How does an antibody grip a surface that offers it little to hold? The site on this target, the CoA-binding protein from Pseudofrankia, combines acidic side chains, a few basic ones, and a stretch rich in alanine and glycine, where much of what can be held is bare backbone. A binder has to match charge in one place and fit closely in another. Everything below, structures and binding outcomes alike, is calculated; none of it has been tested at the bench.

Target sequence: MTGARMVVAIGVRYGDDETVRSLLVDTETWAVVGLSDNRARTAYQIAHYLREHGKRVIPVHPSKAEFEGEPGYARVTDIPFKVDVVDVFVRSELAGPVVDDAIAAGAGALWLQLGVRDEAAAARAEKAGLRVVMDTCPKIEAHLANW

Starting antibody, heavy and light variable domains: VH: EVQLVESGGGLIQPGGSLRLSCVVSGFTIGNQRMSWIRQAPGKGLEWVSVIKGNGKTFYADSVKGRFTISRDSSQNTLYLQMNSLRAEDTAVYYCAREVGSYMAWGQGTLVTVSS VL: DIQMTQSPSPLSASVGDRVTITCQASQDIYRYLNWYQQKPGKAPKLLIHDAKKLEAGVPSRFSGSGSGTDFTFTISSLQPEDIATYYCQQDYTIPLTFGGGTKVEIK

Computed backbone of the complex, before any changes:
């Protein structure tokens, strides 16, 4: 199944191609929330994919597991340096507090992964000045960055 | 539109105290990363303090123990309490909002510490 | 703390000249460097973020480059309205730190 593109839901204002492209191309540091050392999880596979395409991936998970030489953090607000994108792999019902952490940390953007939706949290992030992508996968959209 | 308006500057003698205020509009201050930056007359920019959205605070060594950053979410206002003022604290004080790669700045308020 | 060393300071140039200002960080700050313009009596104005990204409304004669520790700010053709002091600033870690500034004057 090559060339298939996921249909973006009507009314999703947080996933236009230019915003997606800009986050894939013009950012460096991604905090991946939900990234443990469980290699079977999608979070791990996407984190590795981002790393292969030049992103600095910071693992965020209660376990504080390391990822490819980067120390783990329990919360986004614990990261002591600049974060461009907070990439959220937790279930939609758990996304709200993670989004609020991203805002509190002063991150530049919020990326809610495929299957993660929280319209109210996305609206709070947008109002706080973050660029927002929701219900989207970097690997599926990689063609926008020519990856 | 984001706006930041500082006030509370003035002339004070060494050893005195002042509280600066920064009233913001266009966003809710309660979860925002906010900073104070100062500039002595004819000199460069110096970071003074930051309050993170989670309430943690940080200070430049030159002001630590004398200055306190705080906020009041109900009034959408950032504060800088300045105690034990010294001549070298004379500066224009700016408040700023930090989001991603940018800072939005106020117009500043002048603090003069002189005998 | 990350020290930011900015040069030259000051700088005199003629209208139409290419102006170059450099900024060196004491450690790797990746691309997390901003350039500000400040005119007398005014708050600093952000011109460039992330080393090379122009802010909206900023004239194309302004540009930035670099990563890691060495960064450059360029005005391709100096205009009279570009008389100001220019600052680099890292926003990689707290405390945020600024270069010492470069006052650009017309000869």
């Amino acid at each position: 199944m090559t060339g298939a593109r996921m249909v973006v839901a009507i009314g999703v204002r947080y996933g236009d191609d230019e915003t997606v492209r800009s986050l894939l191309v013009d950012t460096e540091t991604w905090a991946v929330v939900g990234l443990s050392d469980n290699r079977a999880r999608t979070a791990y596979q996407i984190a590795h994919y981002l790393r292969e395409h030049g992103k600095r991936v910071i693992p965020v998970h209660p376990s504080k597991a390391e990822f490819e030489g980067e120390p783990g953090y329990a919360r986004v607000t614990d990261i002591p340096f600049k974060v461009d994108v907070v990439d959220v792999f937790v279930r939609s019902e758990l996304a709200g507090p993670v989004v609020d952490d991203a805002i509190a940390a002063g991150a530049g953007a919020l990326w809610l992964q495929l299957g993660v939706r929280d319209e109210a949290a996305a609206a709070r992030a947008e109002k706080a000045g973050l660029r927002v992508v929701m219900d989207t996968c970097p690997k599926i959209e990689a063609h926008l960055a020519n990856w | 539109e984001v706006q930041l308006v500082e006030s509370g500057g003035g002339l004070i003698q060494p050893g005195g105290s002042l509280r600066l205020s920064c009233v913001v509009s266009g966003f809710t201050i309660g979860n925002q990363r906010m900073s104070w930056i100062r500039q002595a007359p004819g000199k460069g920019l110096e970071w003074v303090s930051v309050i993170k959205g989670n309430g943690k605070t940080f200070y430049a060594d030159s002001v630590k123990g004398r200055f306190t950053i705080s906020r009041d979410s109900s009034q959408n206002t950032l504060y800088l309490q300045m105690n034990s003022l010294r001549a070298e604290d004379t500066a224009v004080y700016y408040c700023a909002r930090e989001v991603g790669s940018y800072m939005a700045w106020g117009q500043g308020t002048l603090v003069t510490v002189s005998s | 703390d990350i020290q930011m060393t900015q040069s030259p300071s000051p700088l005199s140039a003629s209208v139409g000249d290419r102006v170059t200002i450099t900024c060196q960080a004491s450690q790797d700050i990746y691309r997390y460097l901003n350039w500000y313009q400040q005119k007398p009596g005014k708050a600093p104005k952000l011109l460039i973020h992330d080393a090379k990204k122009l802010e909206a409304g900023v004239p194309s004669r302004f540009s930035g480059s670099g990563s890691g520790t060495d960064f450059t700010f360029t005005i391709s053709s100096l205009q009279p309205e570009d008389i100001a002091t220019y600052y680099c600033q890292q926003d990689y870690t707290i405390p945020l730190t600024f270069g010492g500034g470069t006052k650009v004057e017309i000869k």

Residues labelled heavy-chain or light-chain belong to the binder. In the starting model, the light chain covers the target's Asp26, Glu28, Phe81, Lys82 and Asp84, while the heavy chain covers Thr77, Ile103 to Gly106, and Ala128 to Gly129.

Do the edits heavy-chain glycine 53 to serine and lysine 56 to methionine weaken or strengthen binding to the target?

They weaken it, by a large predicted margin, and the start remains the best design so far. Gly53, in the second heavy-chain loop, pairs backbone to backbone with target Ala104; Lys56 has no steady contact. The variant gives no reliable docked model. Perhaps even serine's small side chain is too much where glycine sits this close.

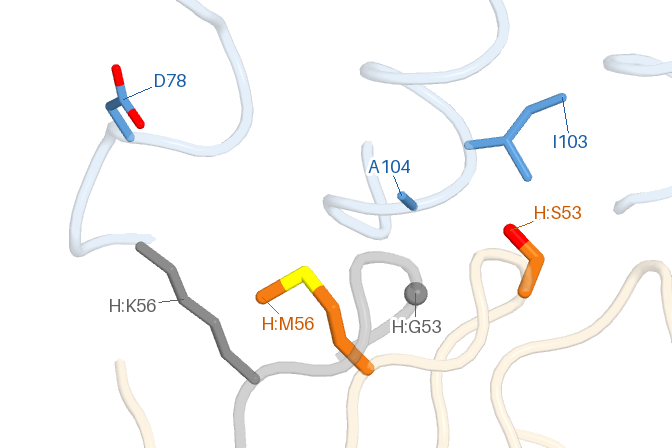
Heavy-chain glycine 53 to serine and lysine 56 to methionine near target Asp78, Ile103 and Ala104, with the old side chains gray, the new ones orange and the target's residues blue. Dashes in these pictures mark polar contacts in a single prediction; the discussion ignores those that don't recur across predictions.

Is a variant with light-chain arginine 31 to phenylalanine and threonine 93 to serine worth synthesizing for tighter binding?

Probably not; it is predicted to bind far worse, and nothing is carried forward. Arg31, in the first light-chain loop, hydrogen-bonds to the backbone of target Asp26 and lies against Thr27. Thr93, in the third, rests on Phe81. No dependable pose survives the edits. A likely factor is that phenylalanine brings no positive charge to an acidic patch.

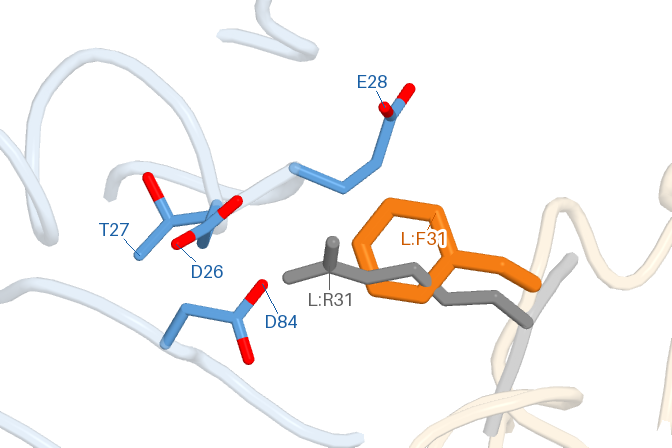
Light-chain arginine 31 to phenylalanine beside target Asp26, Thr27, Glu28 and Asp84.

Gain, loss or neutral: heavy-chain arginine 97 to tyrosine, glutamate 98 to leucine and valine 99 to threonine, with light-chain lysine 53 to glutamate?

Loss, and a large one by prediction; the start still stands. In the third heavy-chain loop, Arg97 hydrogen-bonds to the backbone of target Ala128, Glu98 only grazes Gly106, and Val99 sits on Gly129. Light-chain Lys53 forms a salt bridge with Asp26. The model can't place the variant with confidence. Glutamate 53 would set negative against negative at Asp26, which plausibly hurts, though four edits share the blame.

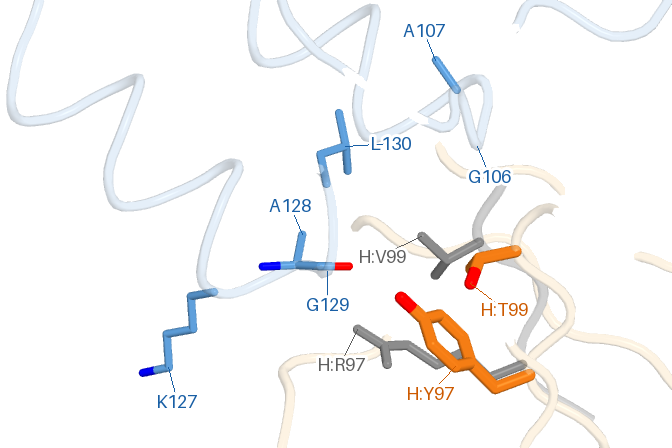
Heavy-chain valine 99 to threonine and arginine 97 to tyrosine, laid onto the earlier design's pose, near target Gly106, Ala107 and Lys127 to Leu130.

Would light-chain lysine 53 to histidine and tyrosine 92 to methionine make the binder better?

Probably not; it looks far worse, and the best design so far is unchanged. Tyr92, in the third light-chain loop, hydrogen-bonds to target Arg56, covers Phe81 and pairs by backbone with Lys82. Lys53 holds its salt bridge to Asp26. The variant has no trustworthy pose. Methionine lacks both the aromatic ring and the hydrogen-bonding ability of tyrosine, a probable cost.

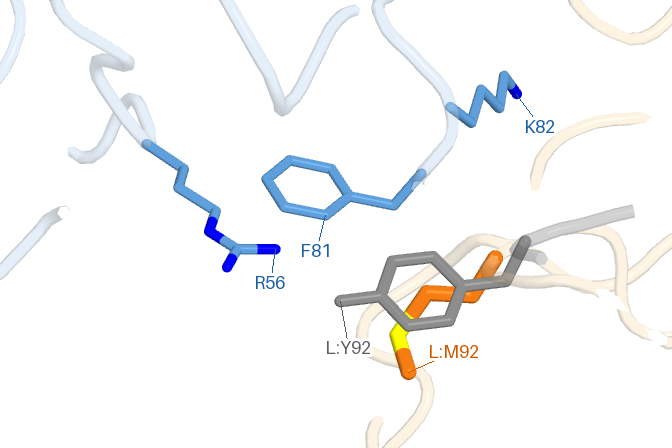
Light-chain tyrosine 92 to methionine beside target Arg56, Phe81 and Lys82.

Can a variant with heavy-chain asparagine 31 to isoleucine and light-chain lysine 53 to isoleucine out-bind the best design so far?

Yes, it is predicted to, and both edits are carried forward. Ile31, in the first heavy-chain loop, still lies on target Ile103, and a nonpolar side chain probably suits that neighbor better than asparagine. Ile53 gives up the salt bridge but keeps touching Asp26. Elsewhere, heavy-chain Gln32 gains a hydrogen bond to the backbone of Ala128, Arg33 reaches Gly106 and Val99 reaches Leu130, while Arg97 loses its bond to Ala128. The trial can't divide the credit between the two edits.

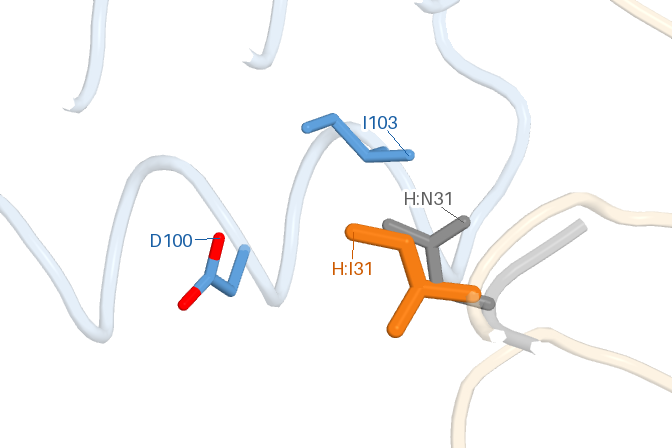
Heavy-chain asparagine 31 to isoleucine near target Asp100 and Ile103.

Suppose light-chain arginine 31 became lysine and aspartate 91 became valine. Would this be a poorer binder of the target?

Yes, a poorer one, by prediction, so neither edit is kept. Lys31 still bonds to the backbone of target Asp26, but swaps a salt bridge with Glu28 for one with Asp84. Asp91, in the third light-chain loop, had a salt bridge with Lys82; uncharged Val91 hardly reaches it. That lost charge pairing is the likelier cause. Heavy-chain Ser101 and light-chain Asp50 also lose their contacts with Lys82.

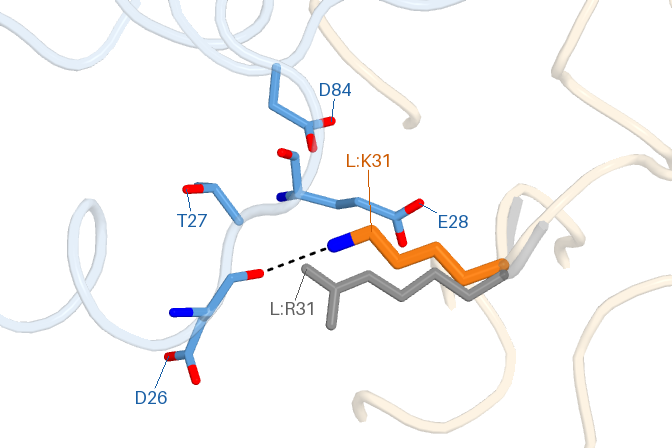
Light-chain arginine 31 to lysine beside target Asp26, Thr27, Glu28 and Asp84.

Do heavy-chain isoleucine 31 to valine and light-chain isoleucine 53 to threonine weaken or strengthen binding?

They weaken it, the model predicts, and both isoleucines stay. Val31 still meets target Ile103, but Thr53 has no steady contact where Ile53 had touched Asp26. Heavy-chain Arg33 also comes away from Gly106. Both replacements are smaller, so less contact surface may be the reason.

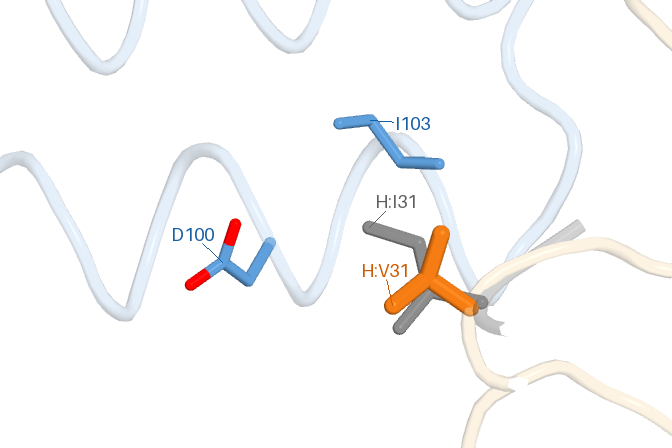
Heavy-chain isoleucine 31 to valine near target Asp100 and Ile103.

Is a variant with heavy-chain arginine 33 to tyrosine and light-chain tyrosine 30 to serine worth synthesizing?

Probably not; binding is expected to be far worse, and the best design so far holds. Arg33, in the first heavy-chain loop, hydrogen-bonds to the backbone of target Ala105 and covers Gly106. Light-chain Tyr30 lies against Glu28. The variant yields no pose to rely on. Serine is much smaller than tyrosine, so lost packing at Glu28 may contribute; the share due to position 33 is unclear.

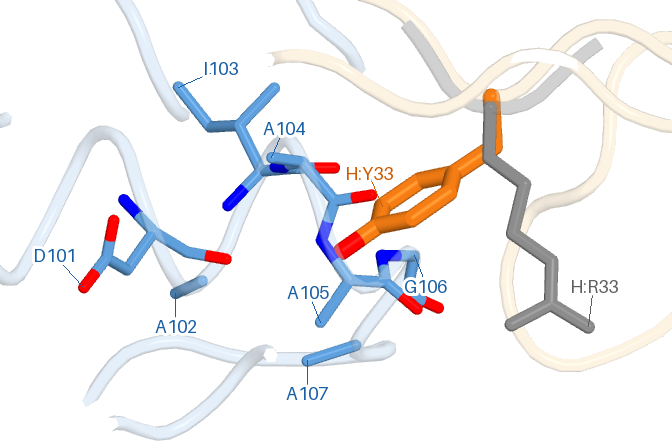
Heavy-chain arginine 33 to tyrosine, laid onto the earlier design's pose, near target Asp101 to Ala107.

Label this pair as gain, loss or neutral: heavy-chain arginine 33 to serine and light-chain tyrosine 32 to glutamate.

Loss, predicted to be large, with nothing carried forward. Tyr32, in the first light-chain loop, hydrogen-bonds to target Thr29 and Asp84 and packs on Lys82. Glu32 gains a salt bridge with Lys82 but sits near Asp84, and that repulsion between like charges probably costs more. Ser33 makes only slight contact, and heavy-chain Ile31 and Gln32 lose theirs. New contacts from heavy-chain Lys52 and Phe58 don't make up for it.

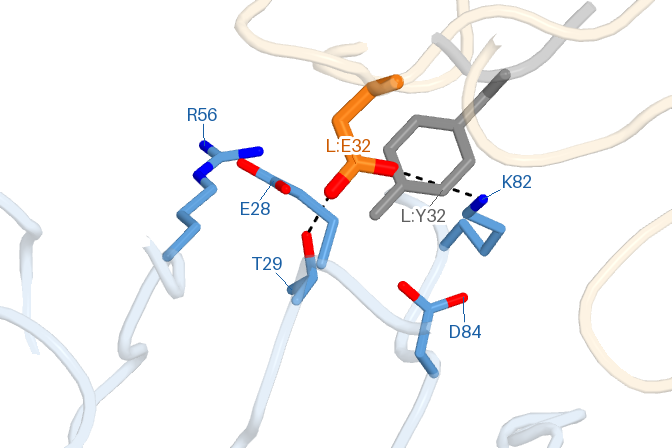
Light-chain tyrosine 32 to glutamate beside target Glu28, Thr29, Arg56, Lys82 and Asp84.

Would heavy-chain valine 99 to alanine and light-chain tyrosine 30 to phenylalanine make the binder better?

Probably not; it looks far worse, and both original residues remain. Val99 packs on target Gly129 and Leu130, and Tyr30 on Glu28. No firm pose emerges for the variant. Alanine is smaller and has less to offer Leu130, a plausible cause; the contacts don't show what phenylalanine 30 does.

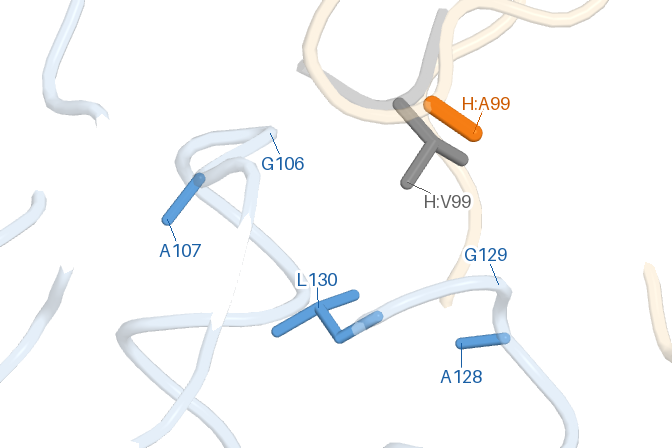
Heavy-chain valine 99 to alanine near target Gly106, Ala107, Ala128, Gly129 and Leu130.

Can a variant with heavy-chain arginine 33 to leucine and glycine 100 to tryptophan out-bind the best design so far?

No, it is predicted to fall far short, and the best design so far stays. Gly100, in the third heavy-chain loop, pairs backbone to backbone with target Gly106. With the edits, the modelled complex is no longer credible. Tryptophan's bulk probably can't be accommodated at so close a contact.

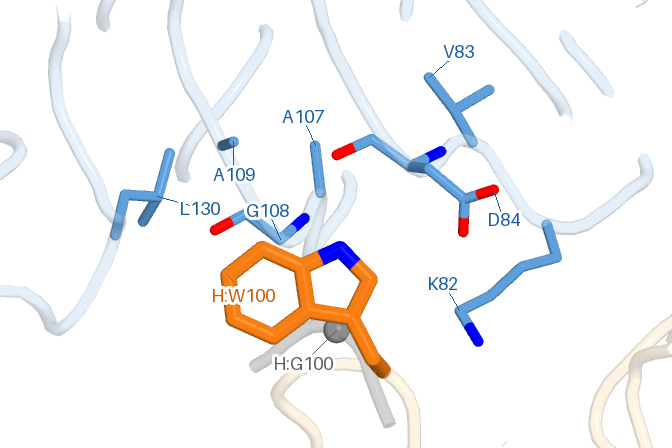
Heavy-chain glycine 100 to tryptophan, laid onto the earlier design's pose, near target Lys82, Val83, Asp84, Ala107 to Ala109 and Leu130.

Suppose light-chain arginine 31 became histidine and tyrosine 92 became phenylalanine. Would binding be poorer?

Yes, much poorer by prediction, and neither edit is adopted. Arg31 bonds to the backbone of target Asp26 and Thr27 and pairs with Glu28; Tyr92 bonds to Arg56 and covers Phe81. The variant's placement is too uncertain to read. Phenylalanine keeps the ring, but its side chain can't hydrogen-bond to Arg56, which may be part of the loss.

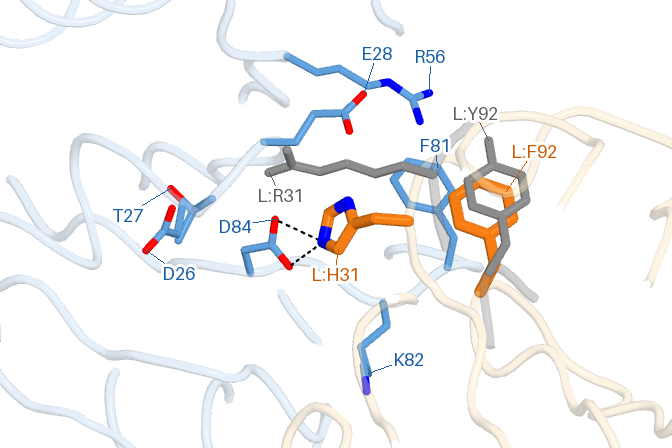
Light-chain tyrosine 92 to phenylalanine and arginine 31 to histidine near target Asp26 to Glu28, Arg56, Phe81, Lys82 and Asp84.

Do heavy-chain arginine 33 to valine and light-chain threonine 93 to valine weaken or strengthen binding?

They strengthen it, according to the model, and both are carried forward. Val33 loses the hydrogen bond to the backbone of target Ala105 but still covers Gly106. Val93 stays on Phe81, where a fully nonpolar side chain is probably a better match than threonine. The edits came together, so their separate effects are unknown.

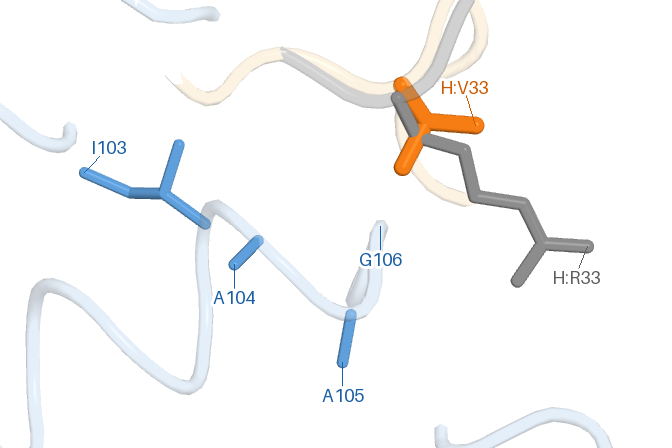
Heavy-chain arginine 33 to valine near target Ile103, Ala104, Ala105 and Gly106.

Is a variant with heavy-chain phenylalanine 27 to valine and light-chain aspartate 91 to tyrosine worth synthesizing?

Probably not; it is predicted to bind far worse, so the best design so far is kept. Phe27 had only a marginal touch on target Lys127, and Val27 has none. Tyr91 still packs on Lys82, but without a negative charge it can't keep the salt bridge, the likelier source of harm. Heavy-chain Ser101 and light-chain Asp50 lose their links to Lys82 as well.

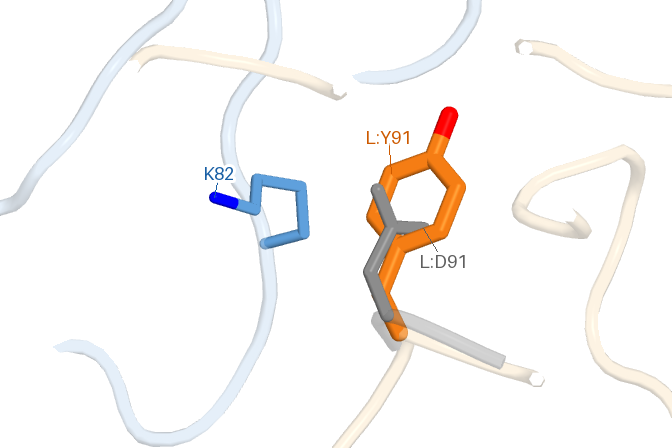
Light-chain aspartate 91 to tyrosine beside target Lys82.

Gain, loss or neutral: heavy-chain glycine 30 to serine, valine 33 to arginine and lysine 52 to tyrosine, with light-chain arginine 31 to lysine?

Gain, by prediction, and all four edits are carried forward. Arg33 again bonds to the backbone of target Ala105. Tyr52, in the second heavy-chain loop, packs on Thr77, Ala104 and Ala105, where Lys52 made only faint contact; its broad aromatic ring probably helps. Lys31 pairs with Asp84 instead of Glu28, and Ser30 touches nothing steadily. Nearby, heavy-chain Asn54 and Lys56 gain hydrogen bonds to Thr77. No single edit can claim the gain.

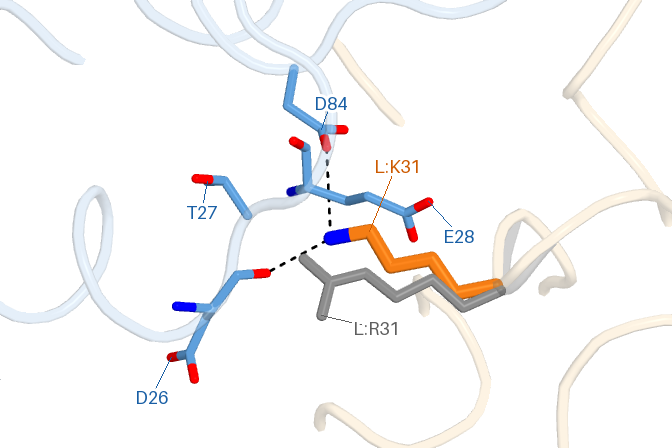
Light-chain arginine 31 to lysine beside target Asp26, Thr27, Glu28 and Asp84.

Would heavy-chain glycine 100 to threonine and serine 101 to threonine make the binder better?

Probably not; it looks far worse, and neither edit is kept. Gly100 pairs by backbone with target Gly106, and Ser101 hydrogen-bonds to Lys82. The model loses its confident arrangement. Since threonine can also hydrogen-bond, added size in this tight stretch is the likelier problem.

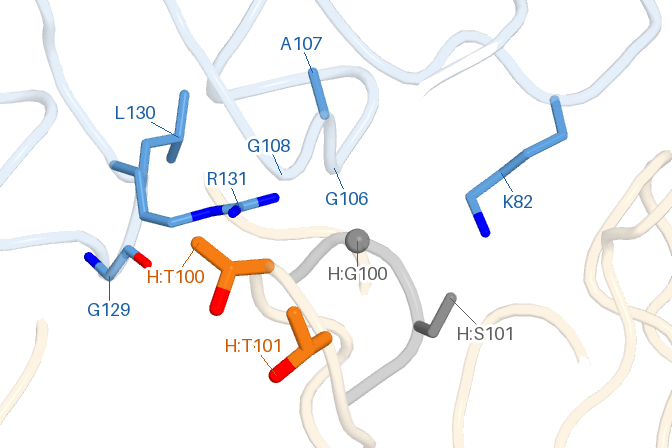
Heavy-chain glycine 100 to threonine and serine 101 to threonine, laid onto the earlier design's pose, near target Lys82, Gly106 to Gly108 and Gly129 to Arg131.

Can a variant with heavy-chain glycine 53 to alanine and serine 101 to glycine, plus light-chain tyrosines 30 and 32 to phenylalanine, out-bind the best design so far?

No, it falls far short in the prediction, and none of the four is adopted. Gly53 pairs with the backbone of target Ala104, Ser101 bonds to Lys82, Tyr30 packs on Glu28, and Tyr32 bonds to Thr29 and Asp84. No usable pose remains. Glycine 101 and phenylalanine 32 have no side-chain hydrogen bonds to give, a probable cost, but the edits can't be separated.

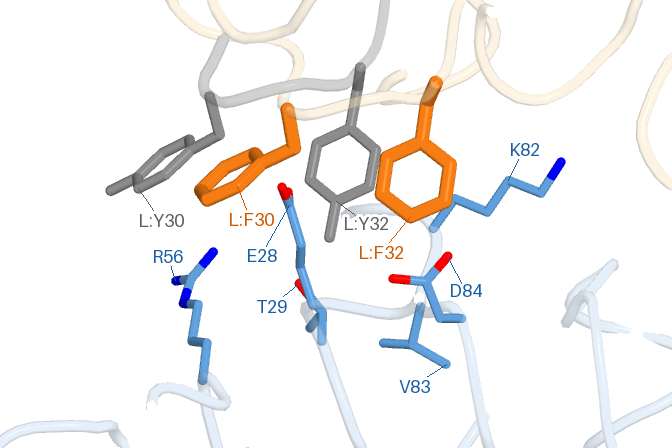
Light-chain tyrosine 32 to phenylalanine and tyrosine 30 to phenylalanine beside target Glu28, Thr29, Arg56 and Lys82 to Asp84.

The overall best is therefore the design with heavy-chain Ser30, Ile31 and Tyr52 and light-chain Lys31, Ile53 and Val93. It is predicted to bind far better than the start.

Final design: VH: EVQLVESGGGLIQPGGSLRLSCVVSGFTISIQRMSWIRQAPGKGLEWVSVIYGNGKTFYADSVKGRFTISRDSSQNTLYLQMNSLRAEDTAVYYCAREVGSYMAWGQGTLVTVSS VL: DIQMTQSPSPLSASVGDRVTITCQASQDIYKYLNWYQQKPGKAPKLLIHDAKILEAGVPSRFSGSGSGTDFTFTISSLQPEDIATYYCQQDYVIPLTFGGGTKVEIK

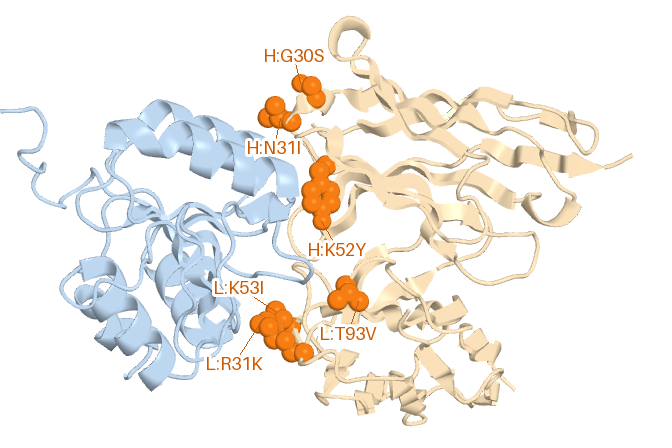
The whole final complex, with the target pale blue, the binder pale orange, and the side chains that differ from the start shown as orange spheres.

So what does this target want from a binder? The predictions favor positive charge at light-chain 31, facing Asp26, Glu28 and Asp84; arginine and lysine both appear in good designs, while phenylalanine and histidine appear only in failed ones. They favor a negative charge at light-chain 91 for Lys82, and tyrosines at light-chain 32 and 92, which combine packing with hydrogen bonds. Nonpolar side chains look suited to heavy-chain 31 against Ile103, heavy-chain 99 against Leu130 and light-chain 93 against Phe81, and an aromatic one to heavy-chain 52 over Thr77 and the alanines. Isoleucine at light-chain 53 also does well, even without a salt bridge. Heavy-chain 33 is less clear: arginine and valine both occur in improved designs.

What seems best avoided is any side chain at heavy-chain glycines 53 and 100, where backbone meets backbone, and added negative charge near Asp26 or Asp84. Most edits were tried in company, so these are leanings rather than rules.